Researcher: A phenylalanine, one residue from the end of its chain, lies at the heart of this site on a DUF2691 domain-containing protein from Sporomusaceae. The target sequence is: MYRGIRFQIPNEYGKFIAGILEPIDCVNFEWRVDFHTEIWKSVNGKLGEELFPDSVIKGADFFDLINSNTYYLIFANIQAYPEGSTSQSRIHKYEDFIASECQIIMLVADSSYVDVYCKEPLLIEKMHENAKSKGFESLKYIDENDSRTGIFV

The starting design is a 91-residue minibinder: MSEEERRKMAEMVLARLSYMAEGRSDVNEANLKIFLEAIDNGLVDDALELAEEVYGKEYREKLRVYADKIAKAPEEERERFFREFIEALRR

In silico complex, binder last:
């Protein structure tokens, strides 16, 4: 049973959130950006302000932010919730994710290491195909035998 | 610092330890400094609870033992003990 995908992105400025999440209908979710997220807009090759202005972002605004800007990812914990969700529980382990209303978690560590957990199996396959087509390195599925148990940054 | 903020900072510390143990982050002075600041701010105790919850009792005990060892170490030995700690987590 696949839980998600894992891969590496280039350590550079770009639109990697948009690239990673391209198969996702981002406008249909409420997006939550965790406290430890550190992502900086690029303006003329220099770091600008933080990409996300708030910790809770409407899907349409999230879509616009990730597609309209170039940015540098350092750490990220970005979660997709159904619209209207009131869940406030923090997610530390896969069991917490499954018990929550959260549908997708994207984790980025050290500007390169990406984990995407997703509840929908068909969407996991679409994200895997997308990551493969974009040439992201070291692409593999995450399953229940994965050695990494913590899902936070 | 509020209880909420302490928990969040403890999560960050634990996540960075796990990434170093997995070989996904470098064991370096910047990461050692973050860990030392966590010790100085009393965040290790908060991290111990989370470590047991997520990774188990052995992980918690290693964190407890090495945090104490590193805190008491002469400055010139701290990086060596930190590398020893991360290696212990890999086992």
């Amino acid at each position: 049973m696949y839980r998600g995908i894992r891969f590496q992105i280039p350590n550079e400025y770009g639109k990697f959130i948009a690239g990673i999440l391209e198969p996702i209908d981002c406008v249909n979710f409420e997006w939550r950006v965790d406290f430890h997220t550190e992502i900086w807009k690029s303006v003329n090759g220099k770091l600008g302000e933080e990409l996300f202005p708030d910790s809770v972002i409407k899907g349409a605004d999230f879509f616009d932010l990730i597609n309209s800007n170039t940015y540098y990812l350092i750490f990220a914990n970005i979660q997709a919730y159904p619209e209207g969700s009131t869940s406030q529980s923090r997610i530390h382990k896969y069991e917490d994710f499954i018990a929550s209303e959260c549908q997708i978690i994207m984790l980025v560590a050290d500007s390169s290491y990406v984990d995407v957990y997703c509840k929908e199996p068909l969407l996991i396959e679409k994200m895997h195909e997308n990551a493969k087509s974009k040439g992201f390195e070291s692409l593999k599925y995450i399953d229940e035998n994965d050695s990494r148990t913590g899902i936070f940054v | 610092m509020s209880e909420e903020e302490r928990r969040k900072m403890a999560e960050m510390v634990l996540a960075r330890l796990s990434y170093m143990a997995e070989g996904r982050s470098d064991v370096n002075e910047a990461n050692l400094k973050i860990f030392l600041e966590a010790i100085d701010n009393g965040l290790v105790d908060d991290a111990l609870e989370l470590a047991e919850e997520v990774y188990g009792k052995e992980y918690r005990e290693k964190l407890r033992v090495y945090a104490d060892k590193i805190a008491k170490a002469p400055e010139e030995e701290r990086e060596r003990f930190f590398r020893e700690f991360i290696e212990a987590l890999r086992r």

Modeller: That is the target's F152, which the binder meets with helices 1 and 3. All structures and changes in binding here are predictions, not measurements. Each mutant is compared with the reference, the best design so far.

Researcher: Are the binder replacements Y19E and S25E likely to hurt the interaction?

Modeller: Yes, badly, by prediction, and no reliable pose emerges. Y19 on helix 1 lies against the target's A109, V153 and R148, hydrogen-bonding to the last, while loop residue S25 grazes target D110. Losing the ring and adding acid near D110 could both cost.

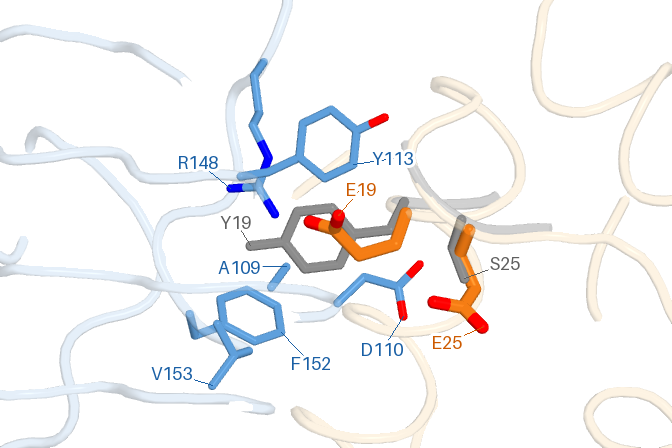
Y19E and S25E are overlaid on the reference pose near target A109, D110 and R148, with old side chains gray, new ones orange and target residues blue. The close-ups each come from a single predicted structure, whose polar contacts are dashed; the text follows the consensus of the predictions, so the two can differ.

Researcher: Would a mutant with K8R, A15S, E22A and Y55Q bind better or worse?

Modeller: Much worse, the prediction says. S15 and Q55 gain hydrogen bonds to the target, but A22 gives up the salt bridge to target R148, and R8 loses the backbone hydrogen bond to target H36. The new bonds apparently cannot compensate.

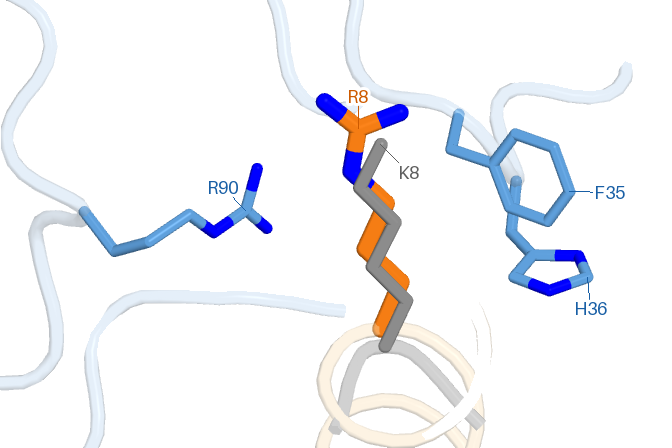
K8R is shown with target F35, H36 and R90.

Researcher: Imagine only K8Q and L50D. How does affinity compare?

Modeller: Predicted affinity is lower. Q8 removes a positive charge near target R90, and D50 forms a salt bridge with that arginine. However, helix 3 loses the leucine's contact with target F152, which may matter more.

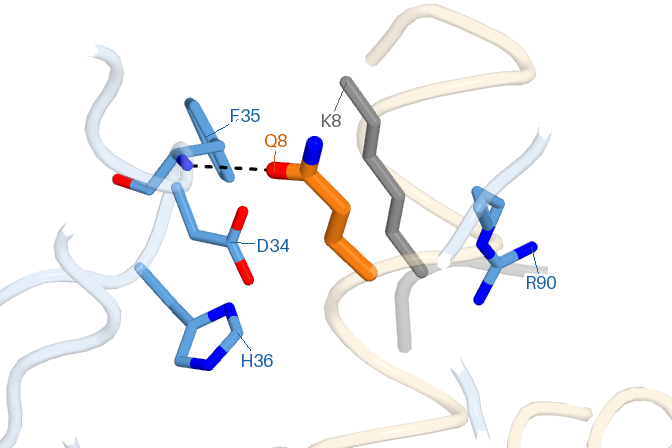
K8Q is shown with target D34, F35, H36 and R90.

Researcher: Would K8M with L50H raise or lower binding?

Modeller: Lower it sharply, most likely, and the binder's placement becomes uncertain. Histidine may be too polar for the leucine's place against target H92 and F152, though K8M could contribute.

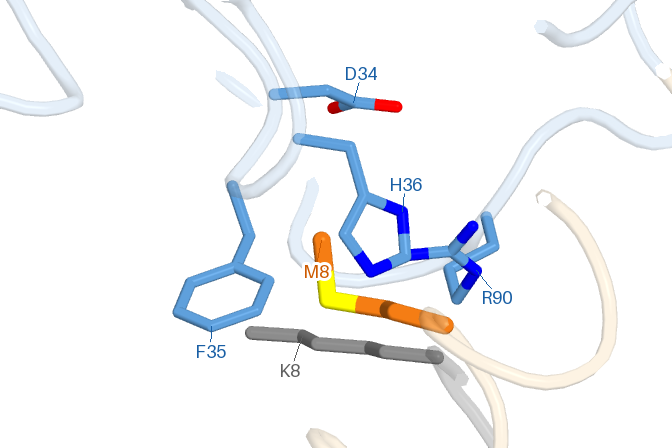
K8M is shown with target D34, F35, H36 and R90.

Researcher: Are M9L, M12I, A15S and E53N likely to hurt?

Modeller: No, they should help, and this becomes the reference. Branched I12 touches target F35 as well as H36. N53 removes an acid near target D96 and hydrogen-bonds to target K93. S15 stays against target F152 and V153, while L9 makes no lasting contact. Broader packing and less repulsion are plausible causes, but no replacement is isolated.

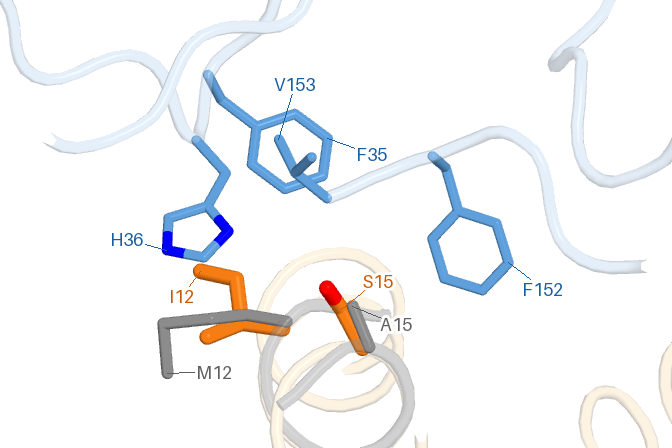
A15S and M12I are shown with target F35, H36, F152 and V153.

Researcher: Better or worse with R16L, R24Y, D26R and V54N?

Modeller: Far worse in the model, with no trustworthy pose. Tyrosine cannot keep loop residue R24's salt bridge to target D115, and N54 puts a polar group where valine meets target F152. Either could be costly.

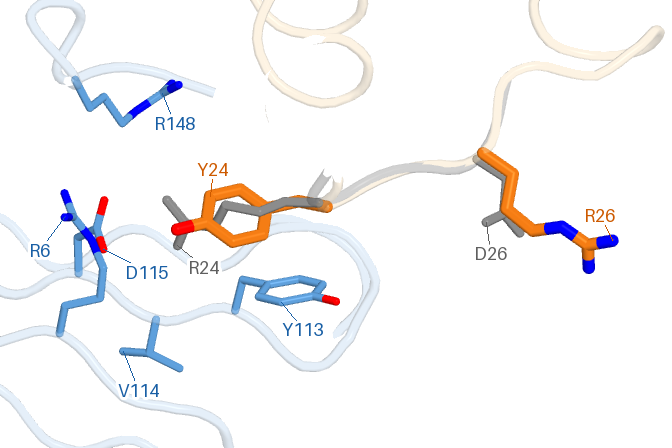
R24Y and D26R are overlaid on the reference pose near target R6, Y113 and D115.

Researcher: How does affinity compare with I12R, E22Y, N53S and Y55K?

Modeller: It is predicted to be much lower, and the complex is poorly defined. Long, charged side chains replace I12 against target F35 and H36 and Y55 against target G150, plausibly spoiling both contacts.

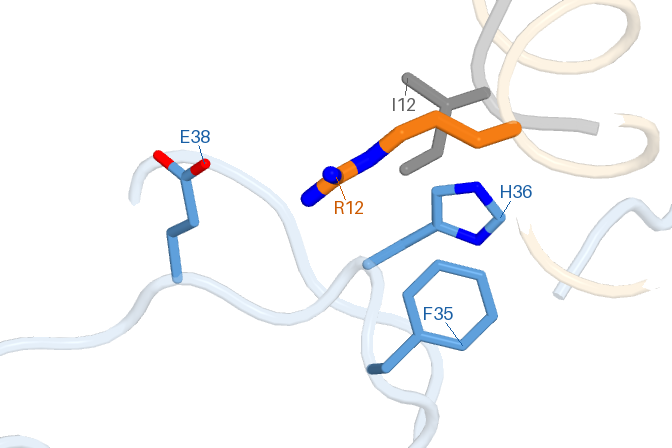
I12R is shown with target F35, H36 and E38.

Researcher: Would E22N with S25G raise or lower binding?

Modeller: Raise it, most likely, so both carry into the new reference. Position 22 on helix 1 trades its salt bridge with target R148 for a hydrogen bond to target T149. G25 has no stable contact but may ease the loop's turn. Exposed salt bridges often contribute little, though these contacts alone don't explain the gain.

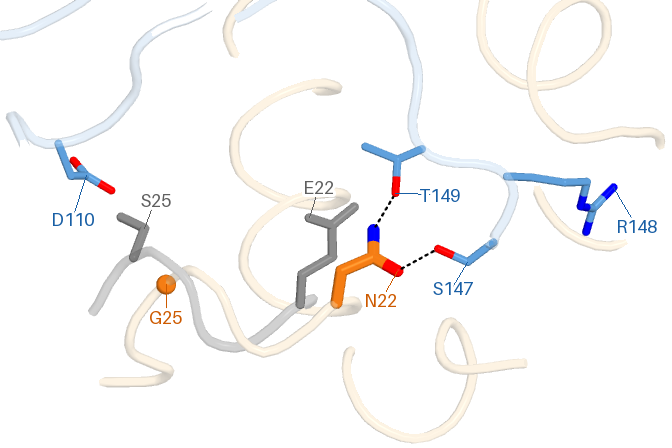
E22N and S25G are shown with target D110, R148 and T149.

Researcher: Do L9Q, L50V, V54I and Y55G hurt the interaction?

Modeller: Yes, probably severely, and the model finds no dependable arrangement. In the reference, Y55 covers the target's R148, T149 and G150 and hydrogen-bonds to the G150 backbone. Glycine removes that side chain and tends to destabilize helices, while its neighbours on helix 3 change shape too.

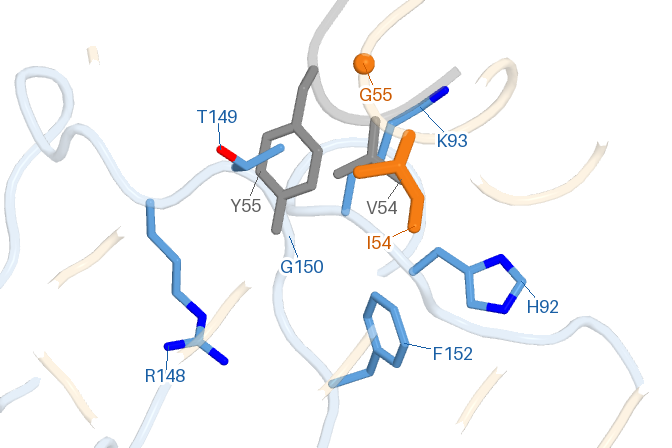
V54I and Y55G are shown with target R148, T149, G150 and F152.

Researcher: Is E11K with N22V better or worse?

Modeller: Far worse, as predicted, without a convincing pose. Binder E11 forms a salt bridge with target R90 and a hydrogen bond with target H92, so lysine presumably turns attraction into repulsion. Valine also lacks N22's hydrogen-bonding amide.

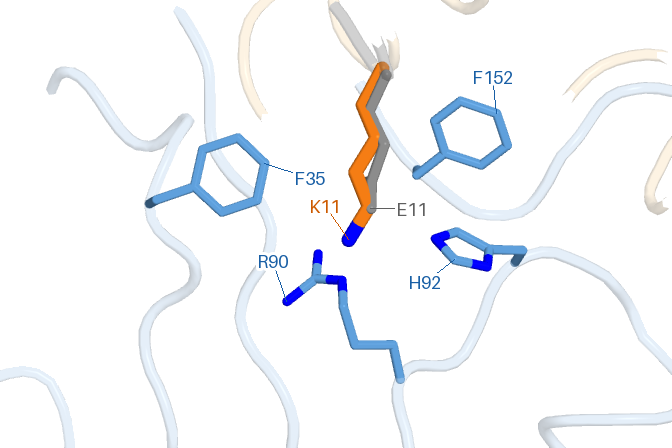
E11K is overlaid on the reference pose near target F35, R90 and H92.

Researcher: Suppose I12M, S15A, N22E and N53E restore those starting residues. How does affinity compare?

Modeller: Computed affinity is much lower. The salt bridge to target R148 returns, but the hydrogen bonds to target T149 and K93 go, M12 misses target F35, and E53 again sits near target D96. The retained L9 and G25 seem insufficient to hold the gains.

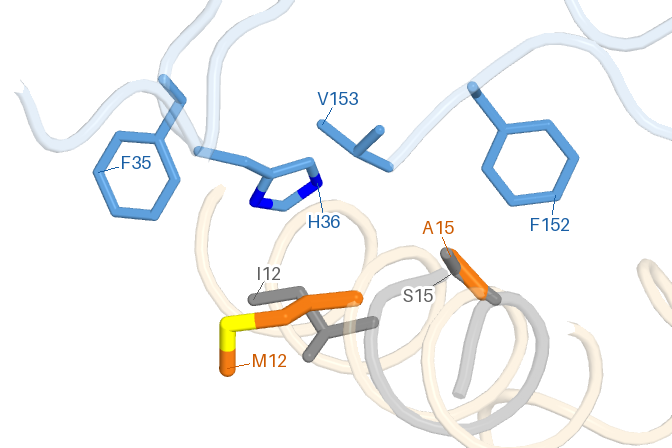
I12M and S15A are shown with target F35, H36, F152 and V153.

Researcher: Would I12M, Y19A, N22A and Y55F raise or lower binding?

Modeller: Lower it greatly, the model suggests, and the binder shifts. A19 loses the contacts with target A109 and V153. F55 still lies against the target loop but lacks the hydroxyl to bond with G150, and A22 cannot bond with target T149. Lost packing and lost hydrogen bonds may both count.

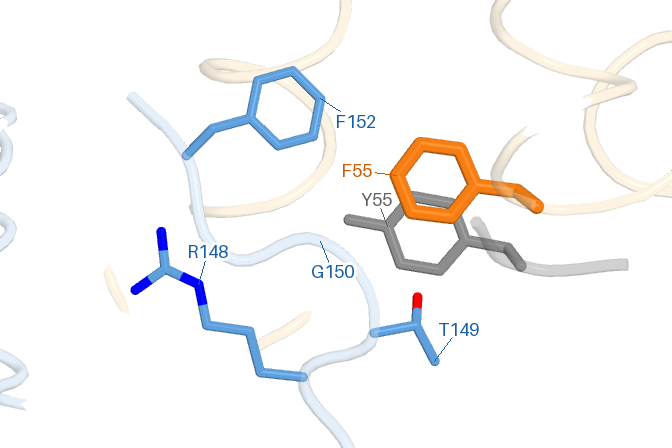
Y55F is shown with target R148, T149, G150 and F152.

Researcher: Is N22Q with L50V likely to hurt?

Modeller: Yes, a large loss is expected. The longer Q22 only brushes target R148 and loses the bond to T149, while the shorter V50 no longer reaches target H92. The chemistry is conserved, so length seems to matter.

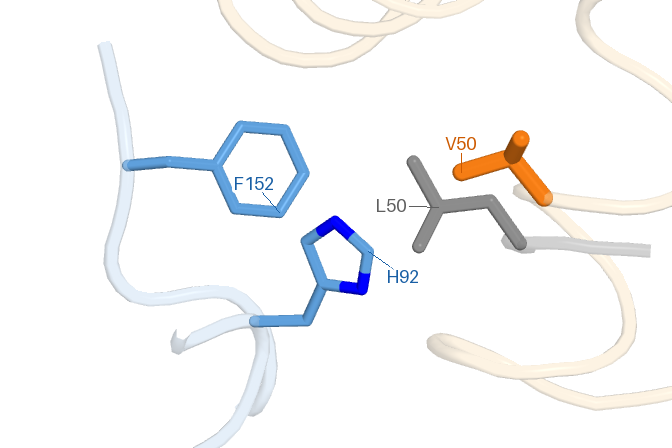
L50V is shown with target H92 and F152.

Researcher: Better or worse with E11D, S15D, S18K and R24K?

Modeller: Predicted to be much worse, with no settled pose. D15 puts a charge where serine meets the target's hydrophobic F152 and V153. D11 and K24 keep their charges but may lack the reach for the salt bridges.

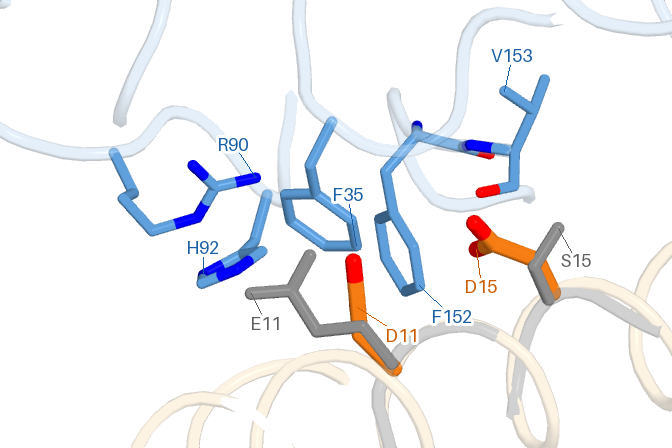
E11D and S15D are overlaid on the reference pose near target R90, H92 and F152.

Researcher: What happens to affinity with just E11A and Y55N?

Modeller: It falls steeply in the prediction, which cannot place the binder reliably. Alanine cannot bond with target R90 or H92, and asparagine offers target G150 and its neighbours no ring. Their separate costs are unknown.

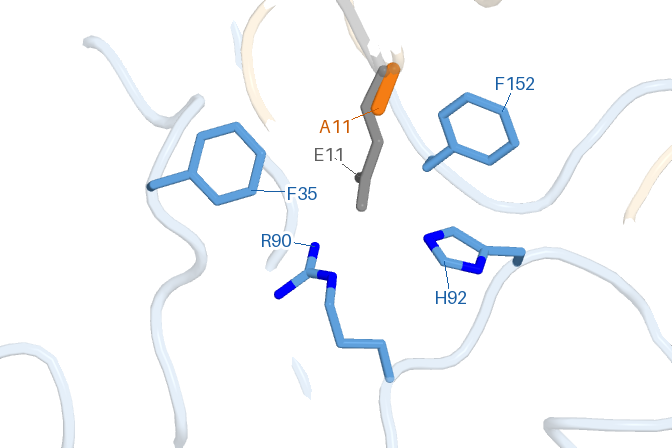
E11A is overlaid on the reference pose near target R90, H92 and F152.

Researcher: Would S15I with N53D raise or lower binding?

Modeller: Lower it a great deal, most likely. The binder shifts, I15 trades target V153 for H36, and binder L14 leaves target F152, suggesting that isoleucine is too bulky here. D53 also loses the hydrogen bonding to target K93.

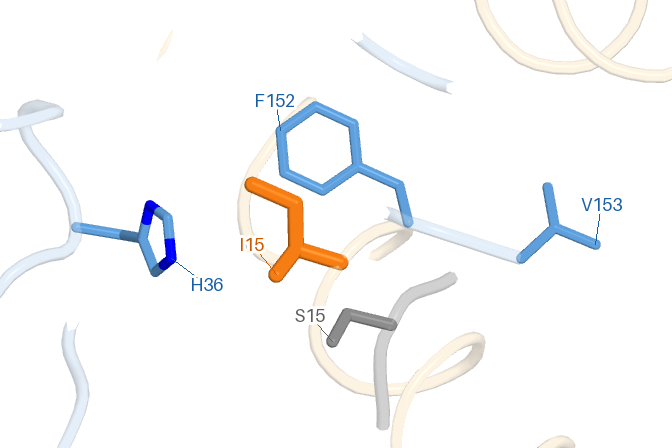
S15I is shown with target H36, F152 and V153.

Researcher: Are E11D, L14T, R24K and Y55W likely to hurt?

Modeller: Yes, heavily, by prediction, leaving the pose unresolved. Shortened charged side chains may again miss target R90 and D115. T14 offers target F152 less hydrophobic surface, and W55 may crowd the target loop.

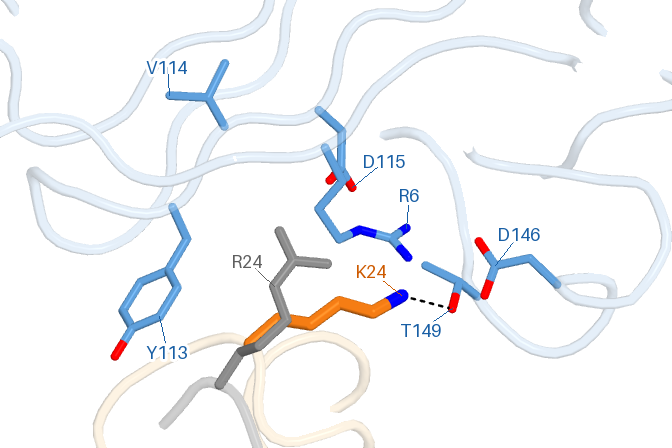
R24K is shown with target R6, Y113 and D115.

Researcher: Which design is best overall?

Modeller: The one carrying M9L, M12I, A15S, E22N, S25G and E53N. It has a confidently modelled interface and is predicted to bind far better than the start: MSEEERRKLAEIVLSRLSYMANGRGDVNEANLKIFLEAIDNGLVDDALELAENVYGKEYREKLRVYADKIAKAPEEERERFFREFIEALRR

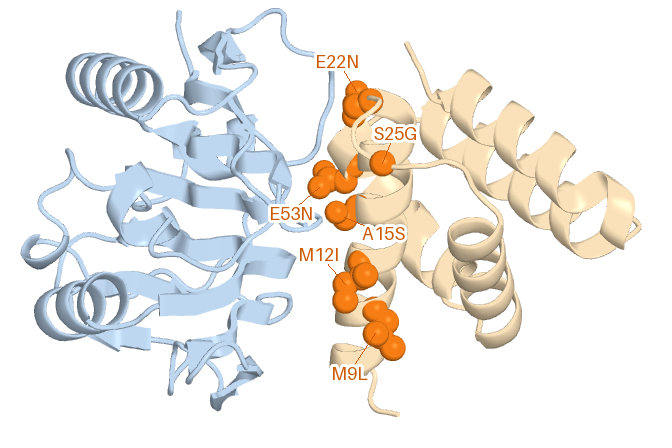
The final complex shows the target in pale blue, the binder in pale orange and side chains that differ from the start as orange spheres.

Researcher: What does this target want from a binder?

Modeller: The predictions favor hydrophobic L14 and V54 around target F152, with a small residue at binder position 15. They favor I12 against target F35 and H36, L50 against target H92, and tyrosines at 19 and 55, by target V153 and G150 respectively. Long charged side chains suit 11 and 24: glutamate for target R90 and arginine for target D115. Neutral asparagines at 22 and 53 suit target T149 and K93.

They disfavor bulk or charge at 15, acids at 53, losing either tyrosine, and shortening or neutralizing the salt-bridge residues. Since every mutant combines replacements, each preference remains an inference.